Designing a minibinder against a FAS1-like dehydratase domain-containing protein

Target, a protein from Chloroflexota (possibly a single domain of it): MPPPLISSAEIGHEFGPYDVTIPNARAESYAEAVGGDESPAYGDSLAPLMVVAAALTELIEELGLFSGSLQTVHAGQEVNWSRPIKIGEKVDATGRLSAKSVRRGNHFATVSVSYTDENGVEVGTSSTTIIVTGEDL

Starting minibinder, 66 residues: MITIKIDFPKVYKLIEELVKRGIISKELNAESLKKMFKEIKKVKDYSPTQKKQLIGFVKIYLYILN

Predicted starting complex, target first:
């Protein structure tokens, strides 16, 4: 069996693009779950962390972060967002493995993601740092 | 421009404290995250920065797990 992508990918490997467009029904379900309390700055717009979480869902599956013997811990999350994104607005997420290292027996990986609108304009970035262990590393 | 930075090791320590105090469950699922979101707002002895860290964790994982 081939190893999970997080194990075999080299620094610079690109992932996606993923369609992380949030449909209205999904945004409504999320708003109900958090009690309908969204920042006034987001009115009819998506909270940045919702779009980032949608991208993380895709990355978890493609990278095989919980496959086989892998154990993955979310270590850090950075998000830089240039403008609000409206519910239903077309957004693509392109990830890149930007760092991979070993420290004290722990394998660290950083995935950098660029979020682009339908015109290819970058509207934000995120950086996800994870700690991965398992025999397939 | 919005910038968010979440330090998950610090979040895990805060969650551990809330579990020890009986405020939240240590199980991580959609229901426990919804409760955590409501209870975080009520915790008087956590700083606004600590609460923002916990809220960031909940917003990410509630989307993923819900």
């Amino acid at each position: 069996m081939p190893p999970p992508l997080i194990s075999s990918a080299e620094i610079g490997h690109e992932f996606g693009p993923y369609d992380v467009t949030i449909p209205n029904a999904r945004a409504e379900s999320y708003a109900e779950a958090v009690g309908g309390d969204e920042s006034p700055a987001y009115g009819d717009s998506l909270a940045p962390l919702m779009v980032v979480a949608a991208a993380l869902t895709e990355l978890i599956e493609e990278l095989g972060l919980f496959s086989g013997s892998l154990q993955t811990v979310h270590a850090g999350q950075e998000v830089n967002w240039s403008r609000p994104i409206k519910i239903g607005e077309k957004v693509d997420a392109t990830g890149r493995l930007s760092a991979k290292s070993v420290r004290r027996g722990n394998h660290f990986a950083t995935v950098s993601v660029s979020y682009t609108d339908e015109n290819g304009v970058e509207v934000g970035t995120s950086s996800t740092t994870i700690i991965v262990t398992g025999e397939d590393l | 421009m919005i910038t968010i930075k979440i330090d998950f090791p610090k979040v895990y320590k805060l969650i551990e404290e809330l579990v020890k105090r009986g405020i939240i469950s240590k199980e991580l699922n959609a229901e426990s995250l919804k409760k955590m979101f409501k209870e975080i707002k009520k915790v008087k002895d956590y700083s606004p920065t600590q609460k923002k860290q916990l809220i960031g964790f909940v917003k990410i994982y509630l989307y993923i797990l819900n």

The site had two main parts. The binder's strand paired with the target's strand through backbone hydrogen bonds to Q77, V79 and W81, and its first helix continued along target V73 to Q77. Its second and third helices covered a largely nonpolar helical surface that included target Y30, A33, V34, L49, M50 and A53. Every structure and outcome here came from computation, with no affinity measured. Each mutant was made from the incumbent, the best design so far, which at first was the starting sequence.

1. The first mutant combined Y to H at position 12 with Y to F at position 63. Binder Y12, in the first helix, had rested on target V73 and hydrogen-bonded to the H74 backbone; binder Y63, in the third, had sat among target R26, Y30, M50, A53 and A54. Predicted affinity fell sharply. F63 preserved those contacts, but H12 only grazed target H74, and binder I2 and F8 lost target P48 and Q77, respectively. That pointed toward position 12, though neither substitution was isolated.

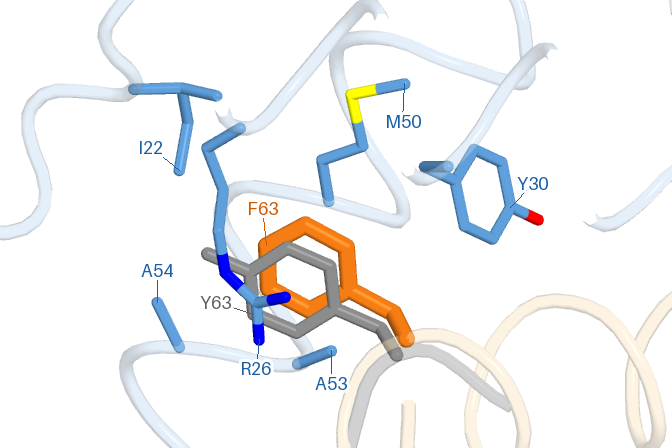
Y to F at position 63, with the old side chain gray, the new one orange, and target residues including R26, Y30 and M50 blue. These views use one predicted model apiece and draw its polar contacts as dashes; the text goes by what most predictions agree on, which may be fewer bonds.

2. F to Y at position 8 added a hydroxyl to a first-helix ring that had lain along target H74, A75, G76 and Q77. This mutant was predicted to bind far worse. The tyrosine lost the Q77 contact and the backbone hydrogen bond to A75, suggesting that the hydroxyl could not be accommodated without shifting the residue.

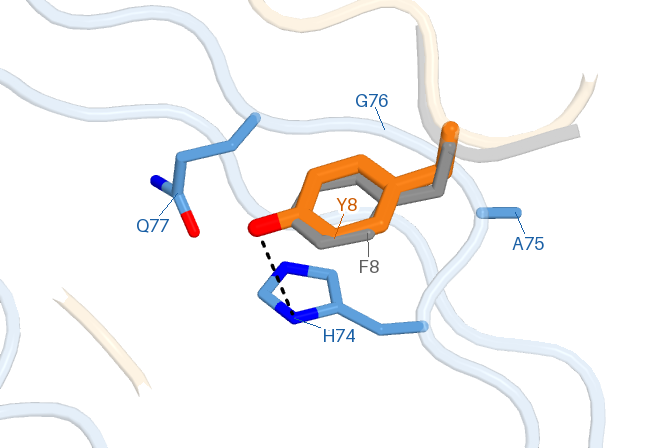
F to Y at position 8, beside target H74 through Q77.

3. Next came M to V at position 1, which had only brushed target W81 and S82, with F to N at position 8, removing the ring from target H74 through Q77. Predicted affinity was much lower. V1 stayed peripheral. N8 kept the backbone bond to target A75 and added a hydrogen bond to the H74 backbone, but no longer reached G76 or Q77; binder K59 also lost its bond to target Y30. The new polar contact probably could not replace the ring's broad surface, although V1 may have contributed.

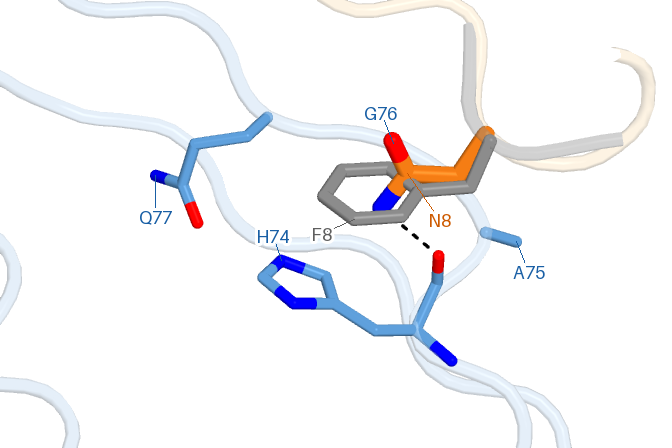
F to N at position 8, with target H74, A75, G76 and Q77.

4. I to V at position 4 shortened a strand residue that had leaned on target L49 and paired with V79. Predicted affinity fell. The backbone pairing survived while the L49 contact disappeared, so isoleucine's extra carbon likely supplied useful hydrophobic burial.

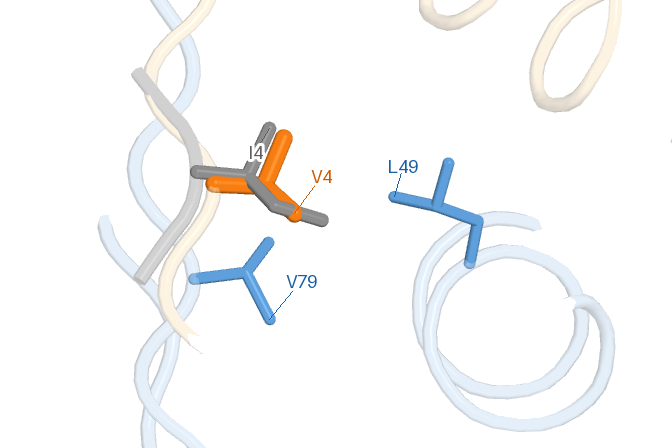
I to V at position 4, near target L49 and V79.

5. This mutant paired Y to R at position 12 with L to K at position 62. The tyrosine had engaged target V73 and H74, and the third-helix leucine had covered target A33. The result was expected to be a far weaker binder. Its placement on the target was too uncertain to read contacts from. Putting positive charges against nonpolar surfaces was a plausible cause, but only an inference.

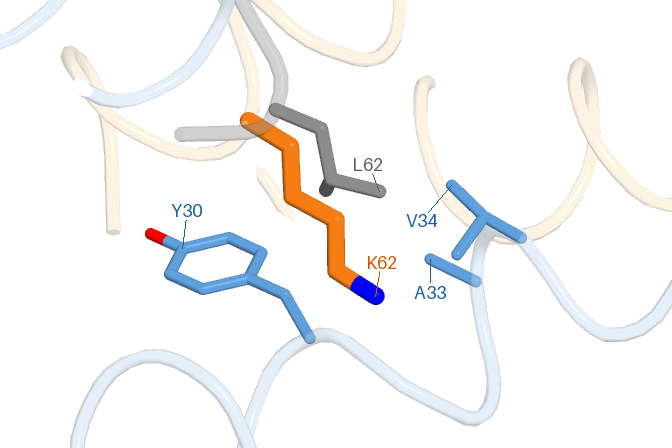
L to K at position 62, with target Y30, A33 and V34.

6. I to M at position 2 altered a strand residue that had touched target P48 and paired with the W81 backbone. Predicted affinity was about the same, and the incumbent stayed. Methionine kept those interactions and added packing against target S45 and W81, while binder F37, L62 and Y63 picked up target E38, V34 and I22, respectively. The contacts did not explain the lack of benefit.

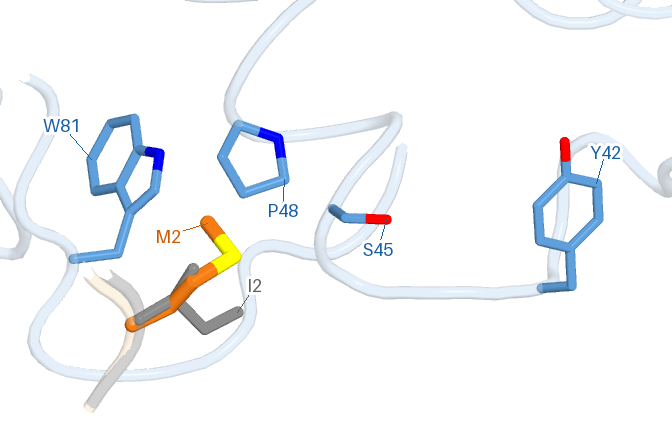
I to M at position 2, among target Y42, S45, P48 and W81.

7. F to V at position 8 came with K to R at position 34. The phenylalanine had spanned target H74 through Q77, and the second-helix lysine had met target A33. Predicted affinity fell steeply. R34 still met A33 and binder I60 gained target A53, but V8 lost target Q77 and the backbone bond to A75. Tyrosine, asparagine and valine had all given up Q77, suggesting that phenylalanine's particular fit mattered, though R34 was not tested separately.

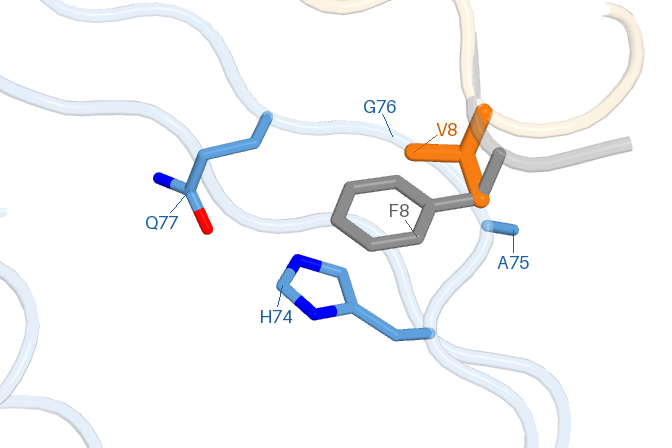
F to V at position 8, alongside target H74 through Q77.

8. K to T at position 41 replaced a second-helix lysine that had formed a salt bridge with target D37. The mutant was predicted to bind about as well as the incumbent and was not kept. Threonine made no consistent target contact, so the bridge seemed to contribute little, as is common when water competes for charged groups.

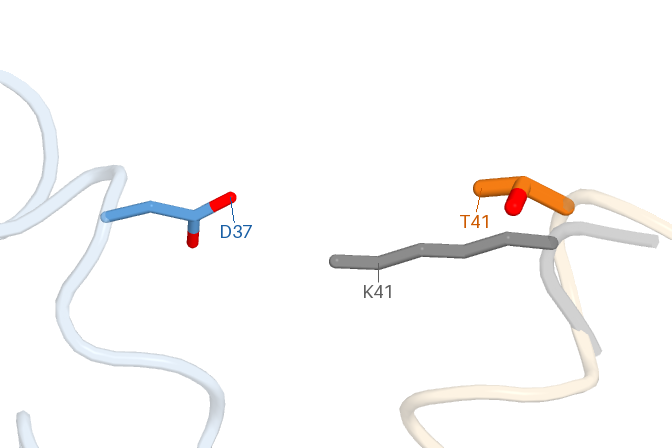
K to T at position 41, with target D37.

9. Y to R at position 12 was then made alone, at the residue that had contacted target V73 and the H74 backbone. Predicted affinity was lower. Arginine retained the hydrogen bond but lost V73, and the bridge from binder K41 to target D37 also vanished. As with histidine, the missing V73 packing was a likely cost. The drop was smaller than in mutant 5, implying that lysine at position 62 had done further harm there.

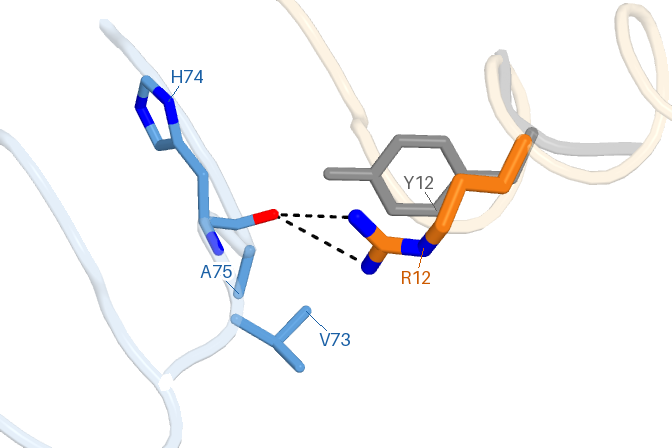
Y to R at position 12, beside target V73, H74 and A75.

10. I to L at position 6 was combined with F to L at position 37. The strand isoleucine had touched and paired with target Q77, and the second-helix phenylalanine had rested against target V34. Predicted affinity rose, and both substitutions entered the incumbent. The leucines kept those contacts, and L6 also reached target L49. Binder I2, I4 and L62 gained packing with target W81, V79 and V34, respectively, while binder F8 lost target G76 and binder K41 lost its salt bridge. A closer hydrophobic fit seemed likely, but neither leucine could be credited alone.

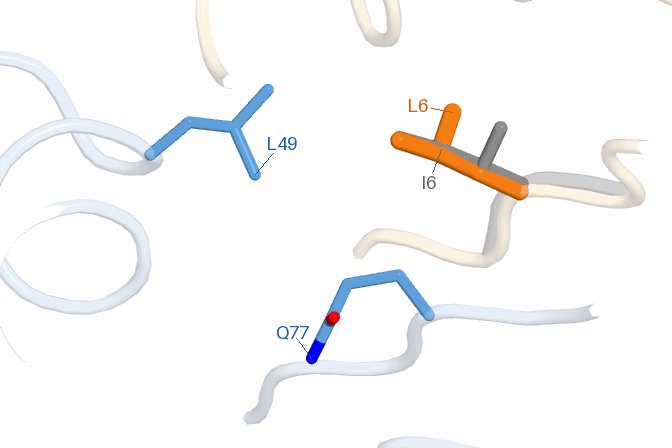
I to L at position 6, with target L49 and Q77.

11. K to I at position 34 accompanied Y to M at position 63. The lysine had touched target A33, while the tyrosine had nestled among target I22, R26, Y30, M50, A53 and A54. This pair was predicted to bind worse. I34 retained A33, but M63 lost I22 and A54; binder L62 also lost target V34, and binder N66 its hydrogen bond to target S29. Methionine probably filled the pocket less fully than a ring, though the two effects were not separated.

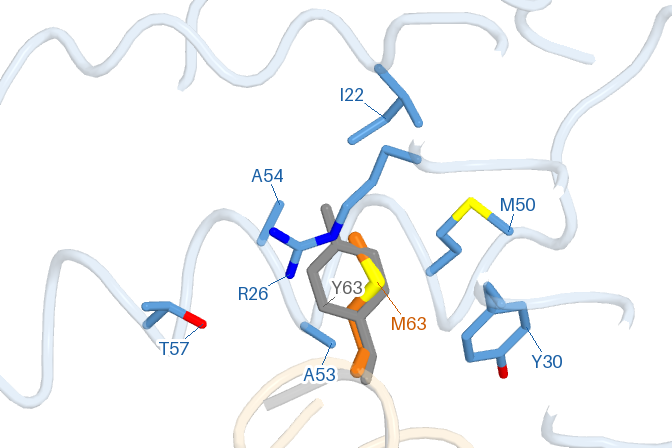
Y to M at position 63, amid target residues including I22, Y30, M50 and A54.

12. T to I at position 3 changed a strand residue that had hydrogen-bonded to target N80. Predicted affinity held roughly level, leaving the incumbent in place. Isoleucine made only glancing contact with target V79 and N80, so that hydrogen bond appeared dispensable.

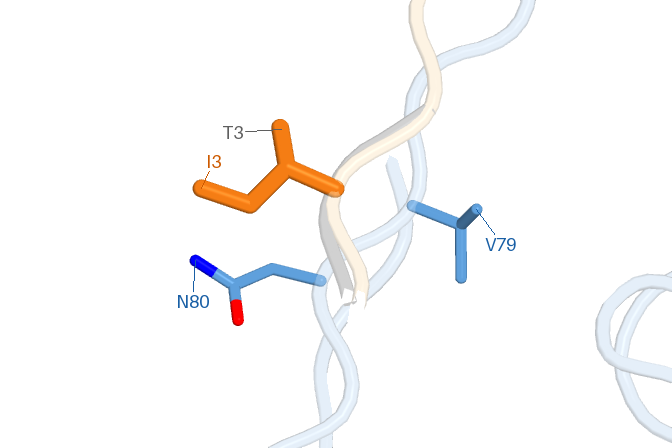
T to I at position 3, next to target V79 and N80.

13. G to E at position 56 put a charged side chain where a third-helix glycine had scarcely reached target L49. There was no appreciable change in predicted affinity, and glycine stayed. E56 settled against L49, and binder F8, K59 and I60 gained target G76, V34 and L56, respectively. However, binder I4 lost target P48, and target A75 lost both its backbone bond to binder F8 and its contact with binder P9. Gains and losses may have cancelled.

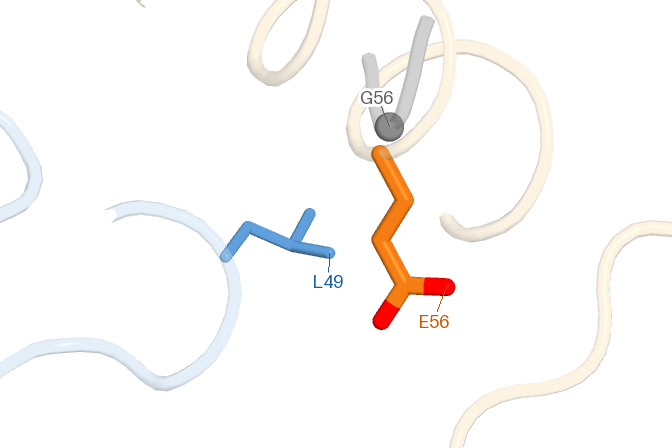
G to E at position 56, with target L49.

14. P to L at position 9 replaced a first-helix proline that had sat against target A75. The mutant was expected to be a stronger binder and became the incumbent. Leucine kept A75 and extended to target I131. Because this substitution was made alone, the gain belonged to it, most likely through burial of additional nonpolar surface.

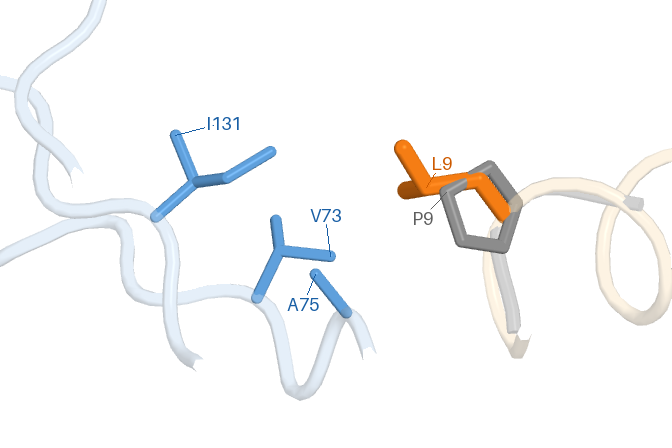
P to L at position 9, near target V73, A75 and I131.

15. L to P at position 9 was tried with Y to W at position 61. The leucine had bridged target A75 and I131; the third-helix tyrosine had contacted target F66 and H74, hydrogen-bonding to the latter. Predicted affinity fell. W61 kept those interactions and added target I60, but P9 lost I131 and hardly met A75. Elsewhere, binder Y12 and I60 gained packing with target H74 and binder I64 with target I60, while binder L65 lost target F66. Given mutant 14, the reversion could explain the decline, leaving tryptophan's own effect uncertain.

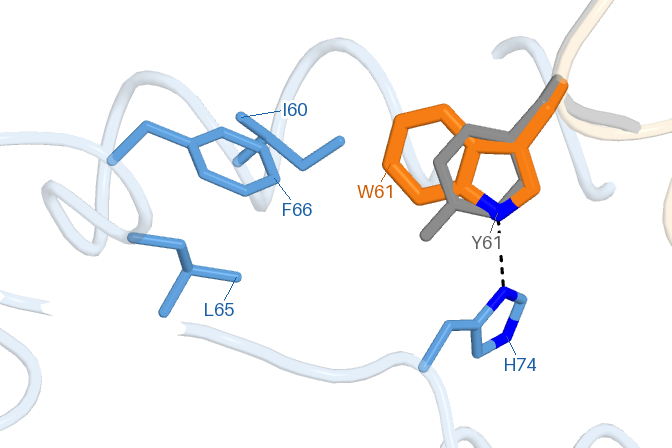
Y to W at position 61, among target I60, L65, F66 and H74.

16. L to F at position 9 was paired with I to A at position 60. The leucine had touched target A75 and I131, and the third-helix isoleucine target L49 and Q77. Predicted affinity was far lower. F9 retained its partners, whereas A60 lost Q77. Binder I2 also lost packing with target W81, and binder I4 with target P48 and L49. Alanine may have left a cavity that unsettled the binder's strand, but an effect of the bulkier F9 could not be excluded.

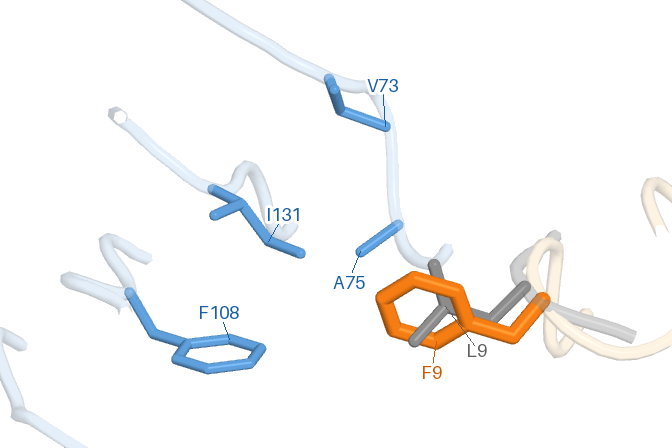
L to F at position 9, with target V73, A75, F108 and I131.

The best design overall was mutant 14, carrying I to L at position 6, P to L at position 9 and F to L at position 37. It was predicted to bind far better than the start, and its interface was modelled with confidence.

Final sequence: MITIKLDFLKVYKLIEELVKRGIISKELNAESLKKMLKEIKKVKDYSPTQKKQLIGFVKIYLYILN

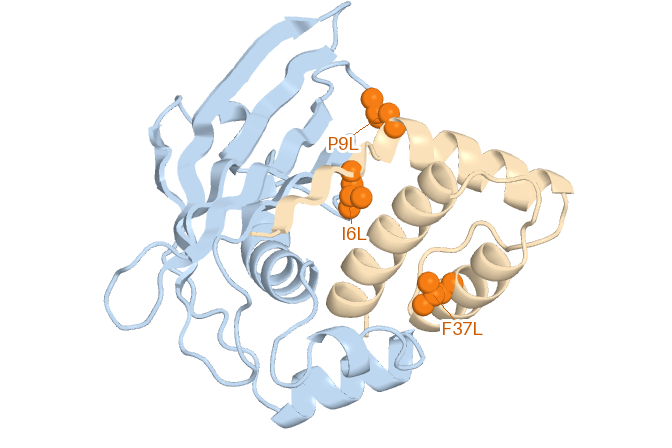
The final complex, with the target pale blue, the binder pale orange, and side chains that differ from the start as orange spheres.

Against this target, the predictions favored a binder strand paired through positions 2, 4 and 6 with target W81, V79 and Q77, supported by well-fitted hydrophobic side chains. Around target L49, that meant isoleucine at binder positions 4 and 60 and leucine at 6, the last tested only together with leucine at 37. In the first helix, they favored phenylalanine at 8 reaching target Q77, leucine at 9 reaching target I131, and tyrosine at 12 covering target V73 while bonding to the H74 backbone. In the third, on evidence from paired substitutions, they favored leucine at 62 over target A33 and V34, and tyrosine at 63 in the pocket around target Y30 and M50.

Binder positions 2, 3, 41 and 56 tolerated the substitutions tried, and the polar contacts to target D37 and N80 appeared optional. The changes to avoid, judging by predicted affinity, were replacing binder F8 or Y12, shortening position 4 and probably 60, and, less certainly, putting a positive charge at 62 or removing the ring at 63.